The target is a response regulatory domain-containing protein from Pseudomonadota. Its binding site is a largely nonpolar helical surface with charged residues at the edges and a loop alongside.

Target sequence: MDQRLPPHAPVICVVDDDDAVRRALEFALDLEGFAVETYASGEALLLRTQTDEPACLVIDERLPGVSGFDTLRQLRARHLGVPAILITSHPKPAIRAAAAAAGVPILEKPLLGETLVSAIREAIETRPPN

Starting minibinder, 88 residues: PYPNYRSQPRRVRRFSRRAARRLDRRDRRLFRRFLRADDPDAYIASLSPRERRTFAAVSALYMYLVHRFGNEEDEGEEEDEDEDEDED

The two are predicted to dock like this:
């Protein structure tokens, strides 16, 4: 087996301060063939040290501490060009405009698994340009 | 409206029980009560606002399982005795 082929499941990083959300998404995404890493805060994701680059990030926009937008901005400053999807409970017009300006899809909670799964697969397939 | 858990195909029921095992104790108890309820919508309505907010993700997971696996017919008989070997 060539190590350059992805012999392991693509890794999705999920950031949400609600433990039930992290567990629900972890379970659903695992059923869809993804390996899942969960983080309770943007700060925790920013400290990620795993050597494998994640295939996609799923980030709650409204986090205590470093926000979802700021977390993504900091990752992008490190030249981590991983696709990202923002999630929110109440997508206000300002939040929708910010996500559109950043070129980042935004989905509304509660997440129905197939909608999120489709968004993740699409994001992986269409990798944002540098 | 949430479909009754006991009327669901075996795979929906099995995955629901597996999902419950991954929850912390408080959320697992709430979810297992939801799964056992004769009227899931009435059960949800009985929760406090705080419990309902916490439960939203888990109820969405249940609906995902119903949608994803709810139309399967399992002809191979692994009888689902629903032995809850995990503690409530």
């Amino acid at each position: 087996m060539d190590q350059r082929l992805p012999p392991h499941a693509p890794v999705i990083c999920v950031v949400d301060d609600d433990d039930a959300v992290r567990r629900a998404l972890e379970f659903a995404l695992d059923l869809e063939g993804f390996a899942v890493e969960t983080y309770a805060s943007g700060e925790a994701l920013l400290l990620r040290t795993q050597t494998d680059e994640p295939a996609c990030l799923v980030i709650d926009e409204r986090l205590p501490g470093v926000s979802g937008f700021d977390t993504l901005r900091q990752l992008r400053a490190r030249h981590l060009g991983v696709p990202a999807i923002l999630i929110t409970s109440h997508p206000k017009p300002a939040i929708r405009a910010a996500a559109a300006a950043a070129g980042v899809p935004i989905l509304e909670k509660p997440l129905l698994g197939e909608t999120l799964v489709s968004a993740i697969r699409e994001a992986i397939e269409t990798r944002p340009p540098n | 409206p949430y479909p009754n858990y006991r009327s669901q195909p075996r795979r929906v029921r099995r995955f629901s029980r597996r999902a419950a095992r991954r929850l912390d104790r408080r959320d697992r108890r709430l979810f297992r009560r939801f799964l056992r309820a004769d009227d899931p919508d009435a059960y949800i309505a009985s929760l406090s606002p705080r419990e309902r907010r916490t439960f939203a993700a888990v109820s969405a997971l249940y609906m995902y399982l119903v949608h994803r696996f709810g139309n399967e017919e399992d002809e191979g008989e692994e009888e689902d005795e629903d032995e809850d070997e995990d503690e409530d």

All structures and outcomes here are computed, with each mutation's effect inferred from a modelled interface rather than measured. Each round mutates the reference, the best design so far. Residues belong to the binder unless labelled as the target's.

## Round 1: H67E

H67, in helix 4, rests against target E114. Does the H67E variant bind less or more avidly than the reference?

Prediction: About equally avidly, so the reference stays. E67 only grazes target G113 and E114, while R68 gains packing against target E32. The histidine's contact appears dispensable.

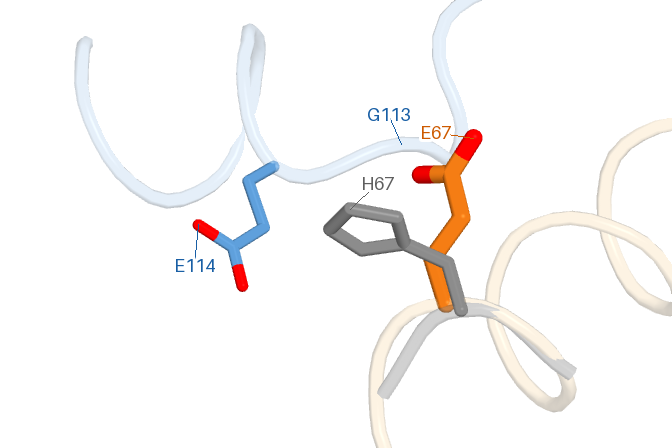
H67E beside target G113 and E114, with the old side chain gray, the new one orange and target residues blue. Each close-up shows one of several predicted models, with close polar atoms joined by dashes; the discussion ignores those that don't recur across predictions.

## Round 2: A57M and Y64F

In helix 4, A57 touches target A20 and V21. Y64 contacts target A28, E32, G113 and E114, hydrogen-bonding to that E32. Would these mutations loosen the binder's grip?

Prediction: Yes, and both are dropped. M57 reaches target V21, A24, L25, P110 and L112. F64 keeps the packing without the hydrogen bond, and F69 loses target L31. Either the added bulk or the missing hydroxyl could be responsible.

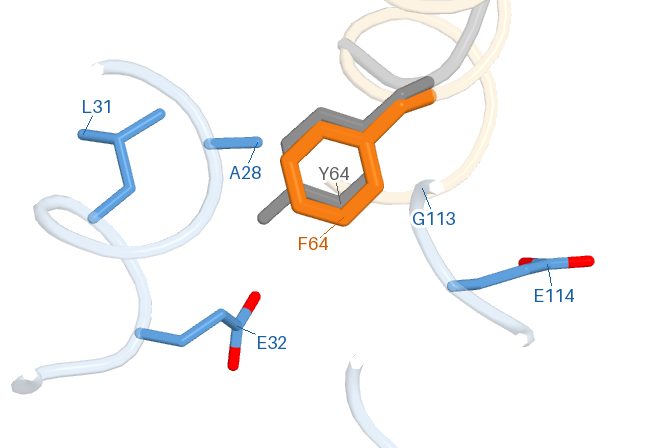
Y64F among target A28, L31, E32, G113 and E114.

## Round 3: F15Y and L61Y

F15, in helix 1, touches target F27 and L31, while L61, in helix 4, meets target A24, F27 and A28. Can this pair be regarded as beneficial for binding?

Prediction: No, it is strongly detrimental and is discarded. The binder cannot be placed reliably, so contacts offer no explanation. Hydroxyls may be costly to bury on this nonpolar patch.

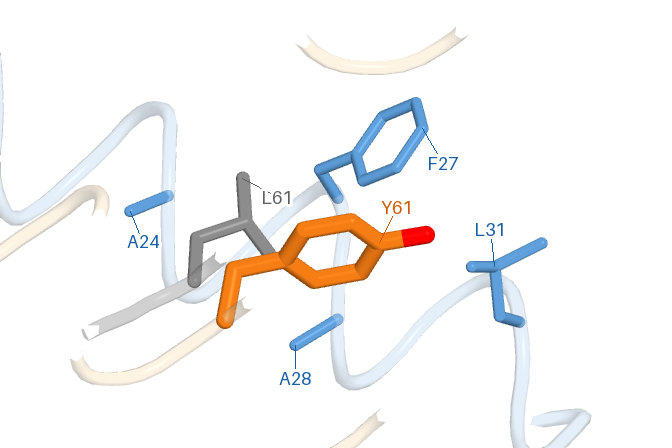
L61Y with target A24, F27, A28 and L31.

## Round 4: R22Q

R22, in helix 1, lies against target F27 and makes a backbone hydrogen bond with target R23. Is R22Q worth it?

Prediction: Probably not; binding is expected to fall, so R22 stays. Q22 still touches target F27, but the hydrogen bond disappears and L61 loses target A28. The shorter, neutral side chain may seat the binder less well.

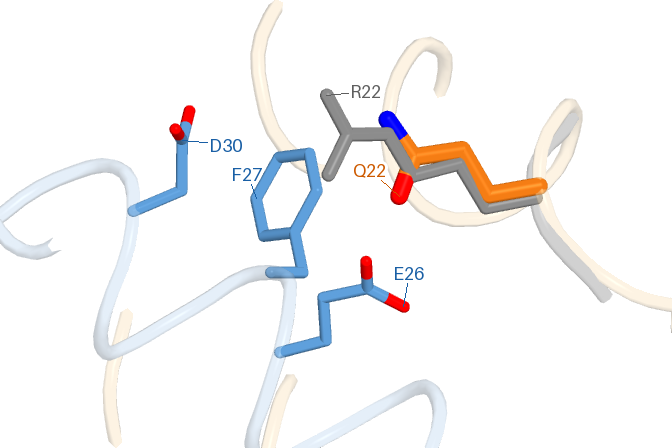
R22Q near target E26, F27 and D30.

## Round 5: L65M

L65, in helix 4, just brushes target F27 and L31. Does L65M make the binder stickier?

Prediction: No, far less sticky, so L65 stays. No dependable bound arrangement emerges. The leucine's light contacts do not explain this, though it may support the binder's own fold.

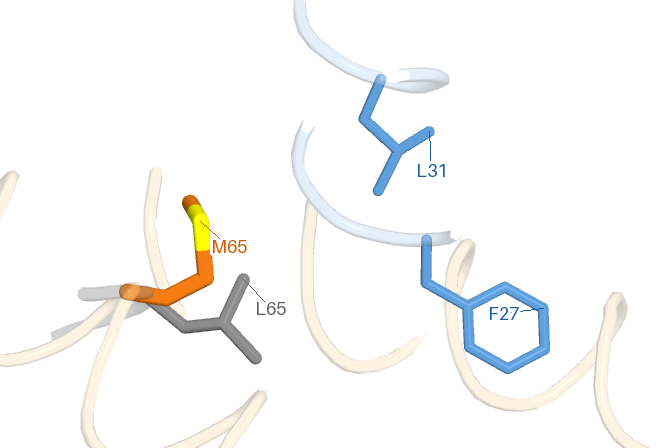
L65M beside target F27 and L31.

## Round 6: Y64M

Y64 spans target A28, G113 and E114 and hydrogen-bonds to target E32. Does the Y64M variant bind less or more avidly?

Prediction: Much less avidly, and Y64 stays. The binder's placement becomes uncertain. A flexible methionine probably cannot replace the broad surface of an aromatic ring.

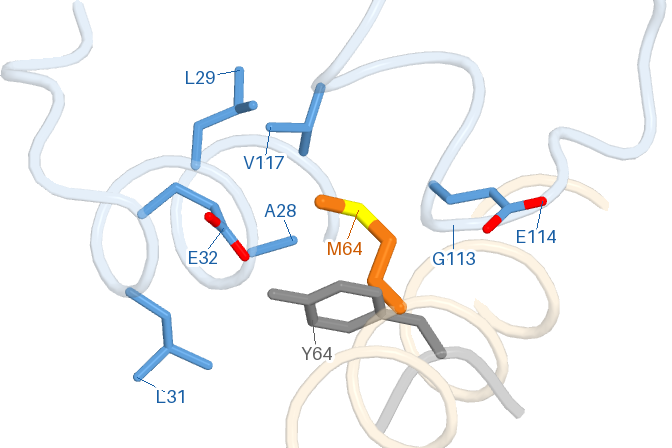
Y64M amid target A28, L31, E32, G113 and E114.

## Round 7: V58Y

V58, in helix 4, has no consistent target contact. Would the V58Y variant lose grip?

Prediction: No, its grip tightens, and it becomes the reference. Y58 rests on target A20, suggesting that the larger side chain bridges a gap valine cannot.

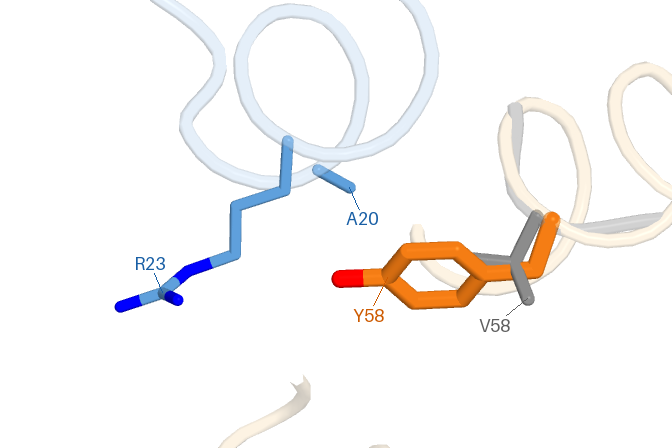
V58Y near target A20 and R23.

## Round 8: A60D

A60, in helix 4, skims target P110 and L111. Can A60D be regarded as beneficial for engaging the target?

Prediction: Yes, it is beneficial and joins the reference. D60 contacts target P110 and L112 and hydrogen-bonds to the backbone of target L111 and L112. Its carboxylate likely anchors the binder by accepting bonds from the loop's NH groups.

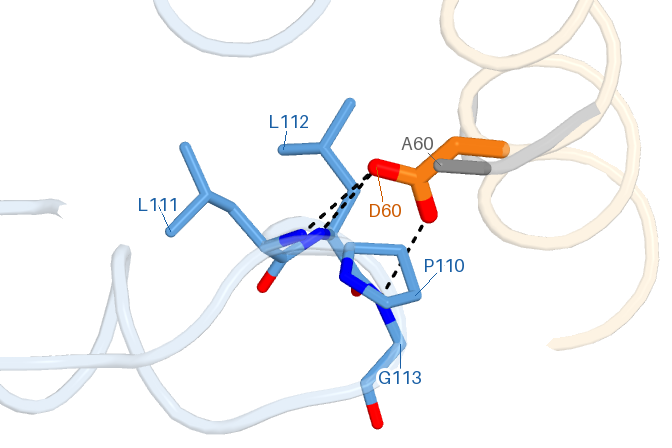
A60D at target P110, L111, L112 and G113.

## Round 9: A19F and H67R

A19, in helix 1, touches target F27, while H67 now has no stable target contact. Are A19F and H67R worth making?

Prediction: Probably, yes. A gain in binding is expected, and both carry forward. F19 covers target R23, A24 and F27, whereas R67 only grazes target G113. The ring's wider packing is a plausible cause, but neither mutation is tested alone.

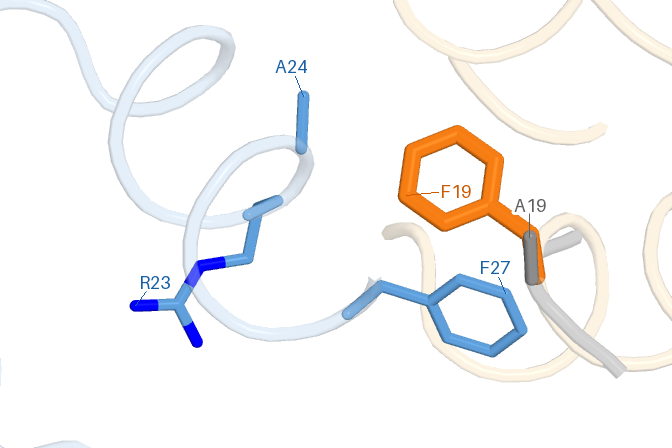
A19F with target R23, A24 and F27.

## Round 10: R68N

R68, in helix 4, forms a salt bridge with target E32. Does R68N make the binder stickier?

Prediction: No, about equally sticky, so R68 stays. N68 scarcely reaches target E32, and F69 loses target L31. The salt bridge seems to add little, perhaps because water competes for both charges.

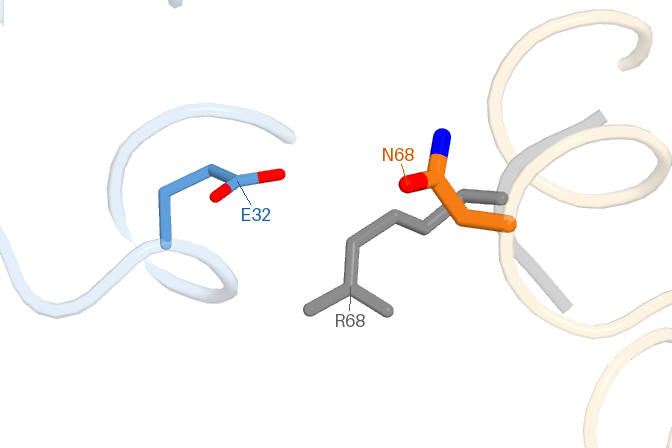
R68N beside target E32.

## Round 11: F19Y and D60F

F19 covers target R23, A24 and F27, and D60 bonds to the backbone of target L111 and L112. Does the double variant bind less or more avidly?

Prediction: Far less avidly, so neither is kept. Y19 loses target R23, and Y64 loses target L112. F60 touches target L111 and L112, but its ring cannot replace the hydrogen bonds. That loss may matter most, although F19Y could contribute.

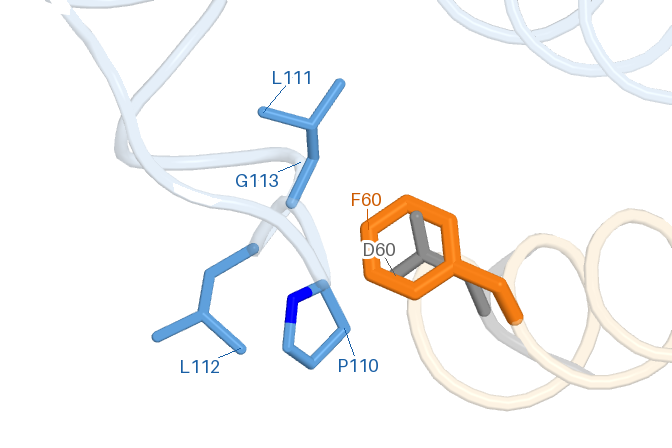
D60F at target P110, L111, L112 and G113.

## Round 12: F69E

F69, in helix 4, leans on target L31. Would F69E weaken the grip?

Prediction: Yes, greatly, so F69 stays. The complex has no reliable geometry. A carboxylate is probably a poor neighbor for nonpolar target L31 and acidic target E32.

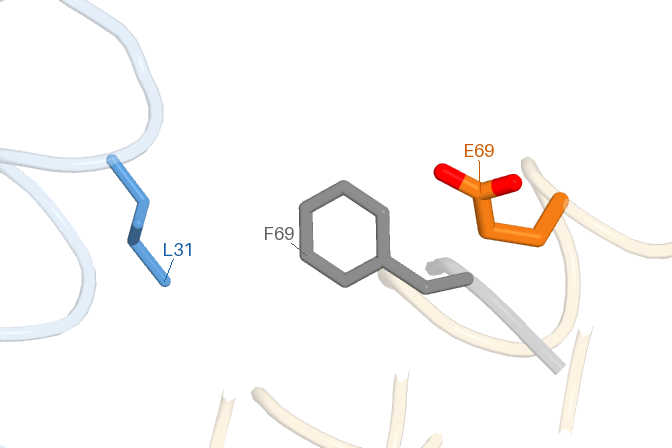
F69E beside target L31.

## Round 13: F55N

F55, in helix 4, makes no lasting target contact. Is F55N beneficial for engagement?

Prediction: No, it is inconsequential and is not kept. N55 also lacks a steady contact, which may explain the tolerance, even though L61 loses target A24 and F69 loses target L31.

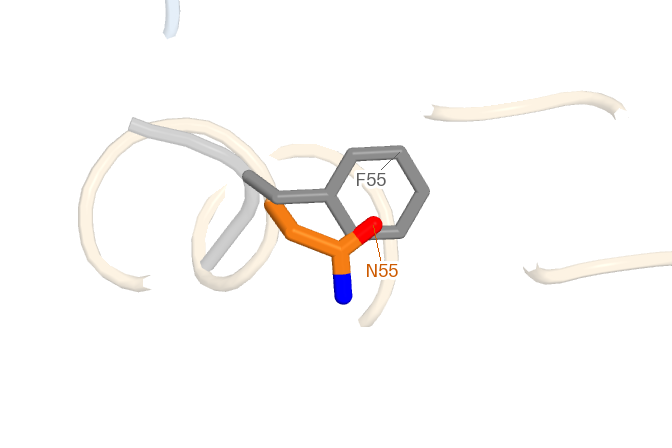
F55N, with no target residue close enough to draw.

## Round 14: Y58F and E77D

Y58 rests on target A20, while E77, in a loop, has no regular target contact. Is this pair worth it?

Prediction: Not for binding; little change is expected, and the reference stands. F58 still meets target A20, suggesting the ring suffices without its hydroxyl. D77 finds no steady partner, and binder D27 comes near the like-charged target D19.

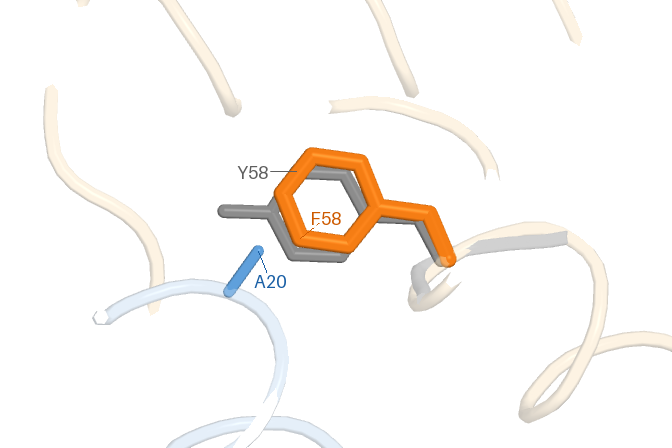
Y58F beside target A20.

## Round 15: D60E

D60 contacts target P110 and L112 and bonds to that loop's backbone. Does D60E make the binder stickier?

Prediction: No, about equally sticky, so D60 stays. E60 keeps the hydrogen bonds to target L111 and L112 and adds packing against the former. The carboxylate appears to matter more than side-chain length.

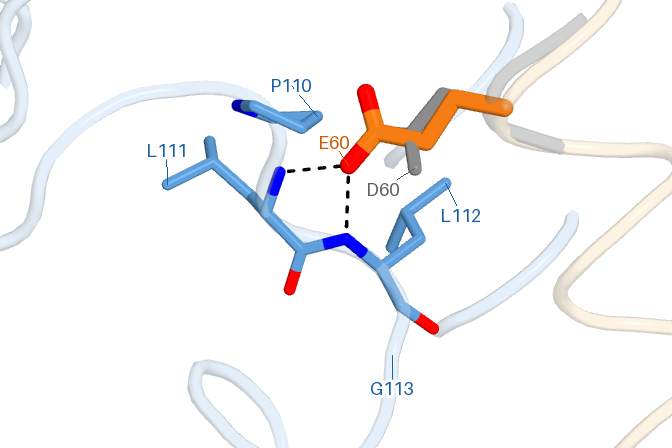
D60E at target P110, L111, L112 and G113.

## Round 16: F19L and D60W

F19 lies across target R23, A24 and F27, while D60 holds the target loop. Does this variant bind less or more avidly?

Prediction: Much less avidly, and both are dropped. L19 retains only target F27. W60 spreads over target A24, L25 and P110 to L112, but hydrogen-bonds only to the backbone of target L111. F15 loses target F27, and Y64 loses target L112. Crowding at position 60, thinner packing at 19, or both may be responsible.

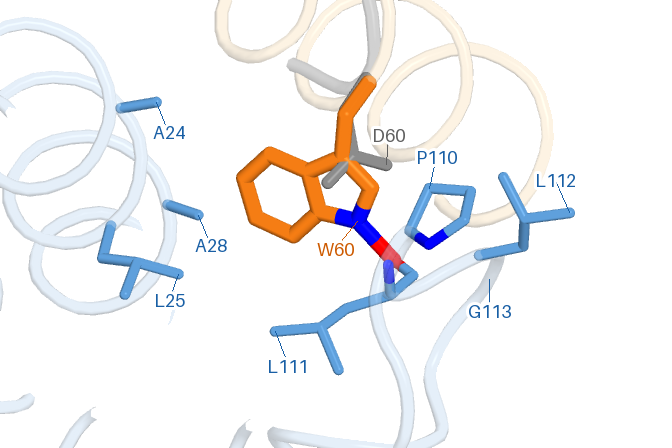
D60W among target A24, L25, P110, L111 and L112.

## Round 17: F15Y and Y64W

F15 touches target F27 and L31. Y64 contacts target A28, E32 and L112, hydrogen-bonding to the target's A28 backbone and E32. Would these mutations cost grip?

Prediction: No, the grip stays about the same, and the reference stands. Y15 keeps the same partners, while W64 covers target A28, L31, E32 and L112 without the hydrogen bonds. The larger ring may compensate. Tolerance of F15Y here points to L61Y as the likelier problem in round 3, although the backgrounds differ.

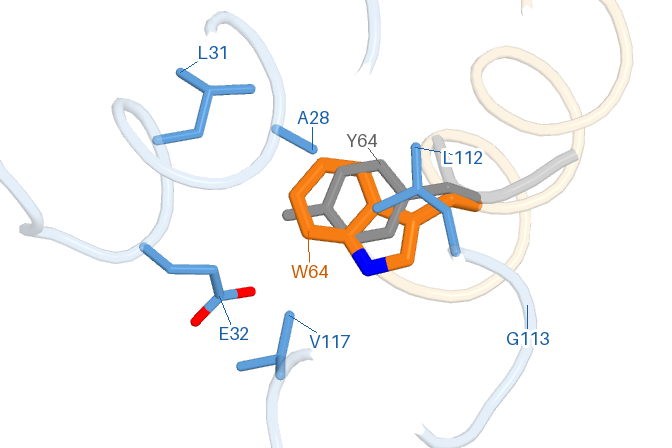
Y64W among target A28, L31, E32 and L112.

## What the target wants

The best design is the round 9 variant, carrying A19F, V58Y, A60D and H67R. It is predicted to bind far better than the start, with a confidently modelled interface.

Final sequence: PYPNYRSQPRRVRRFSRRFARRLDRRDRRLFRRFLRADDPDAYIASLSPRERRTFAAYSDLYMYLVRRFGNEEDEGEEEDEDEDEDED

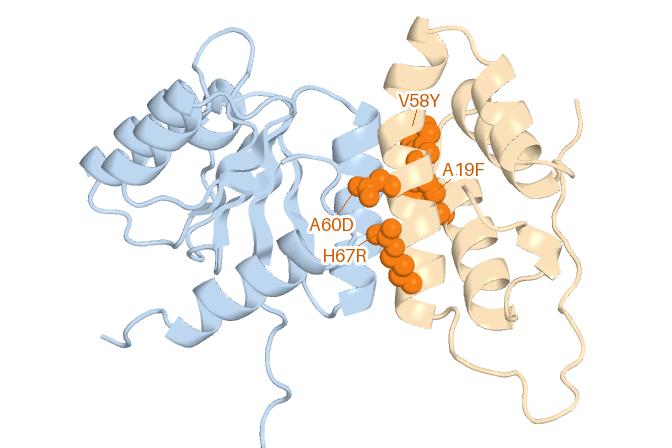
The whole final complex, with the target pale blue, the binder pale orange and side chains that differ from the start as orange spheres.

The predictions favor nonpolar coverage of target A24, F27, A28 and L31, supplied by binder F15, F19, L61 and F69. They also favor an aromatic ring at position 58 to reach target A20, and aspartate or glutamate at 60 to bond with the backbone of target L111 and L112. Position 64 suits tyrosine and apparently tryptophan, while R22 and L65 are worth retaining. Positions 55, 67 and 68 tolerate the changes tried.

The predictions disfavor methionine at 64 or 65, glutamate at 69 and glutamine at 22. Tyrosine at 61 and bulky aromatics at 60 also look best avoided, although that evidence comes only from paired mutations.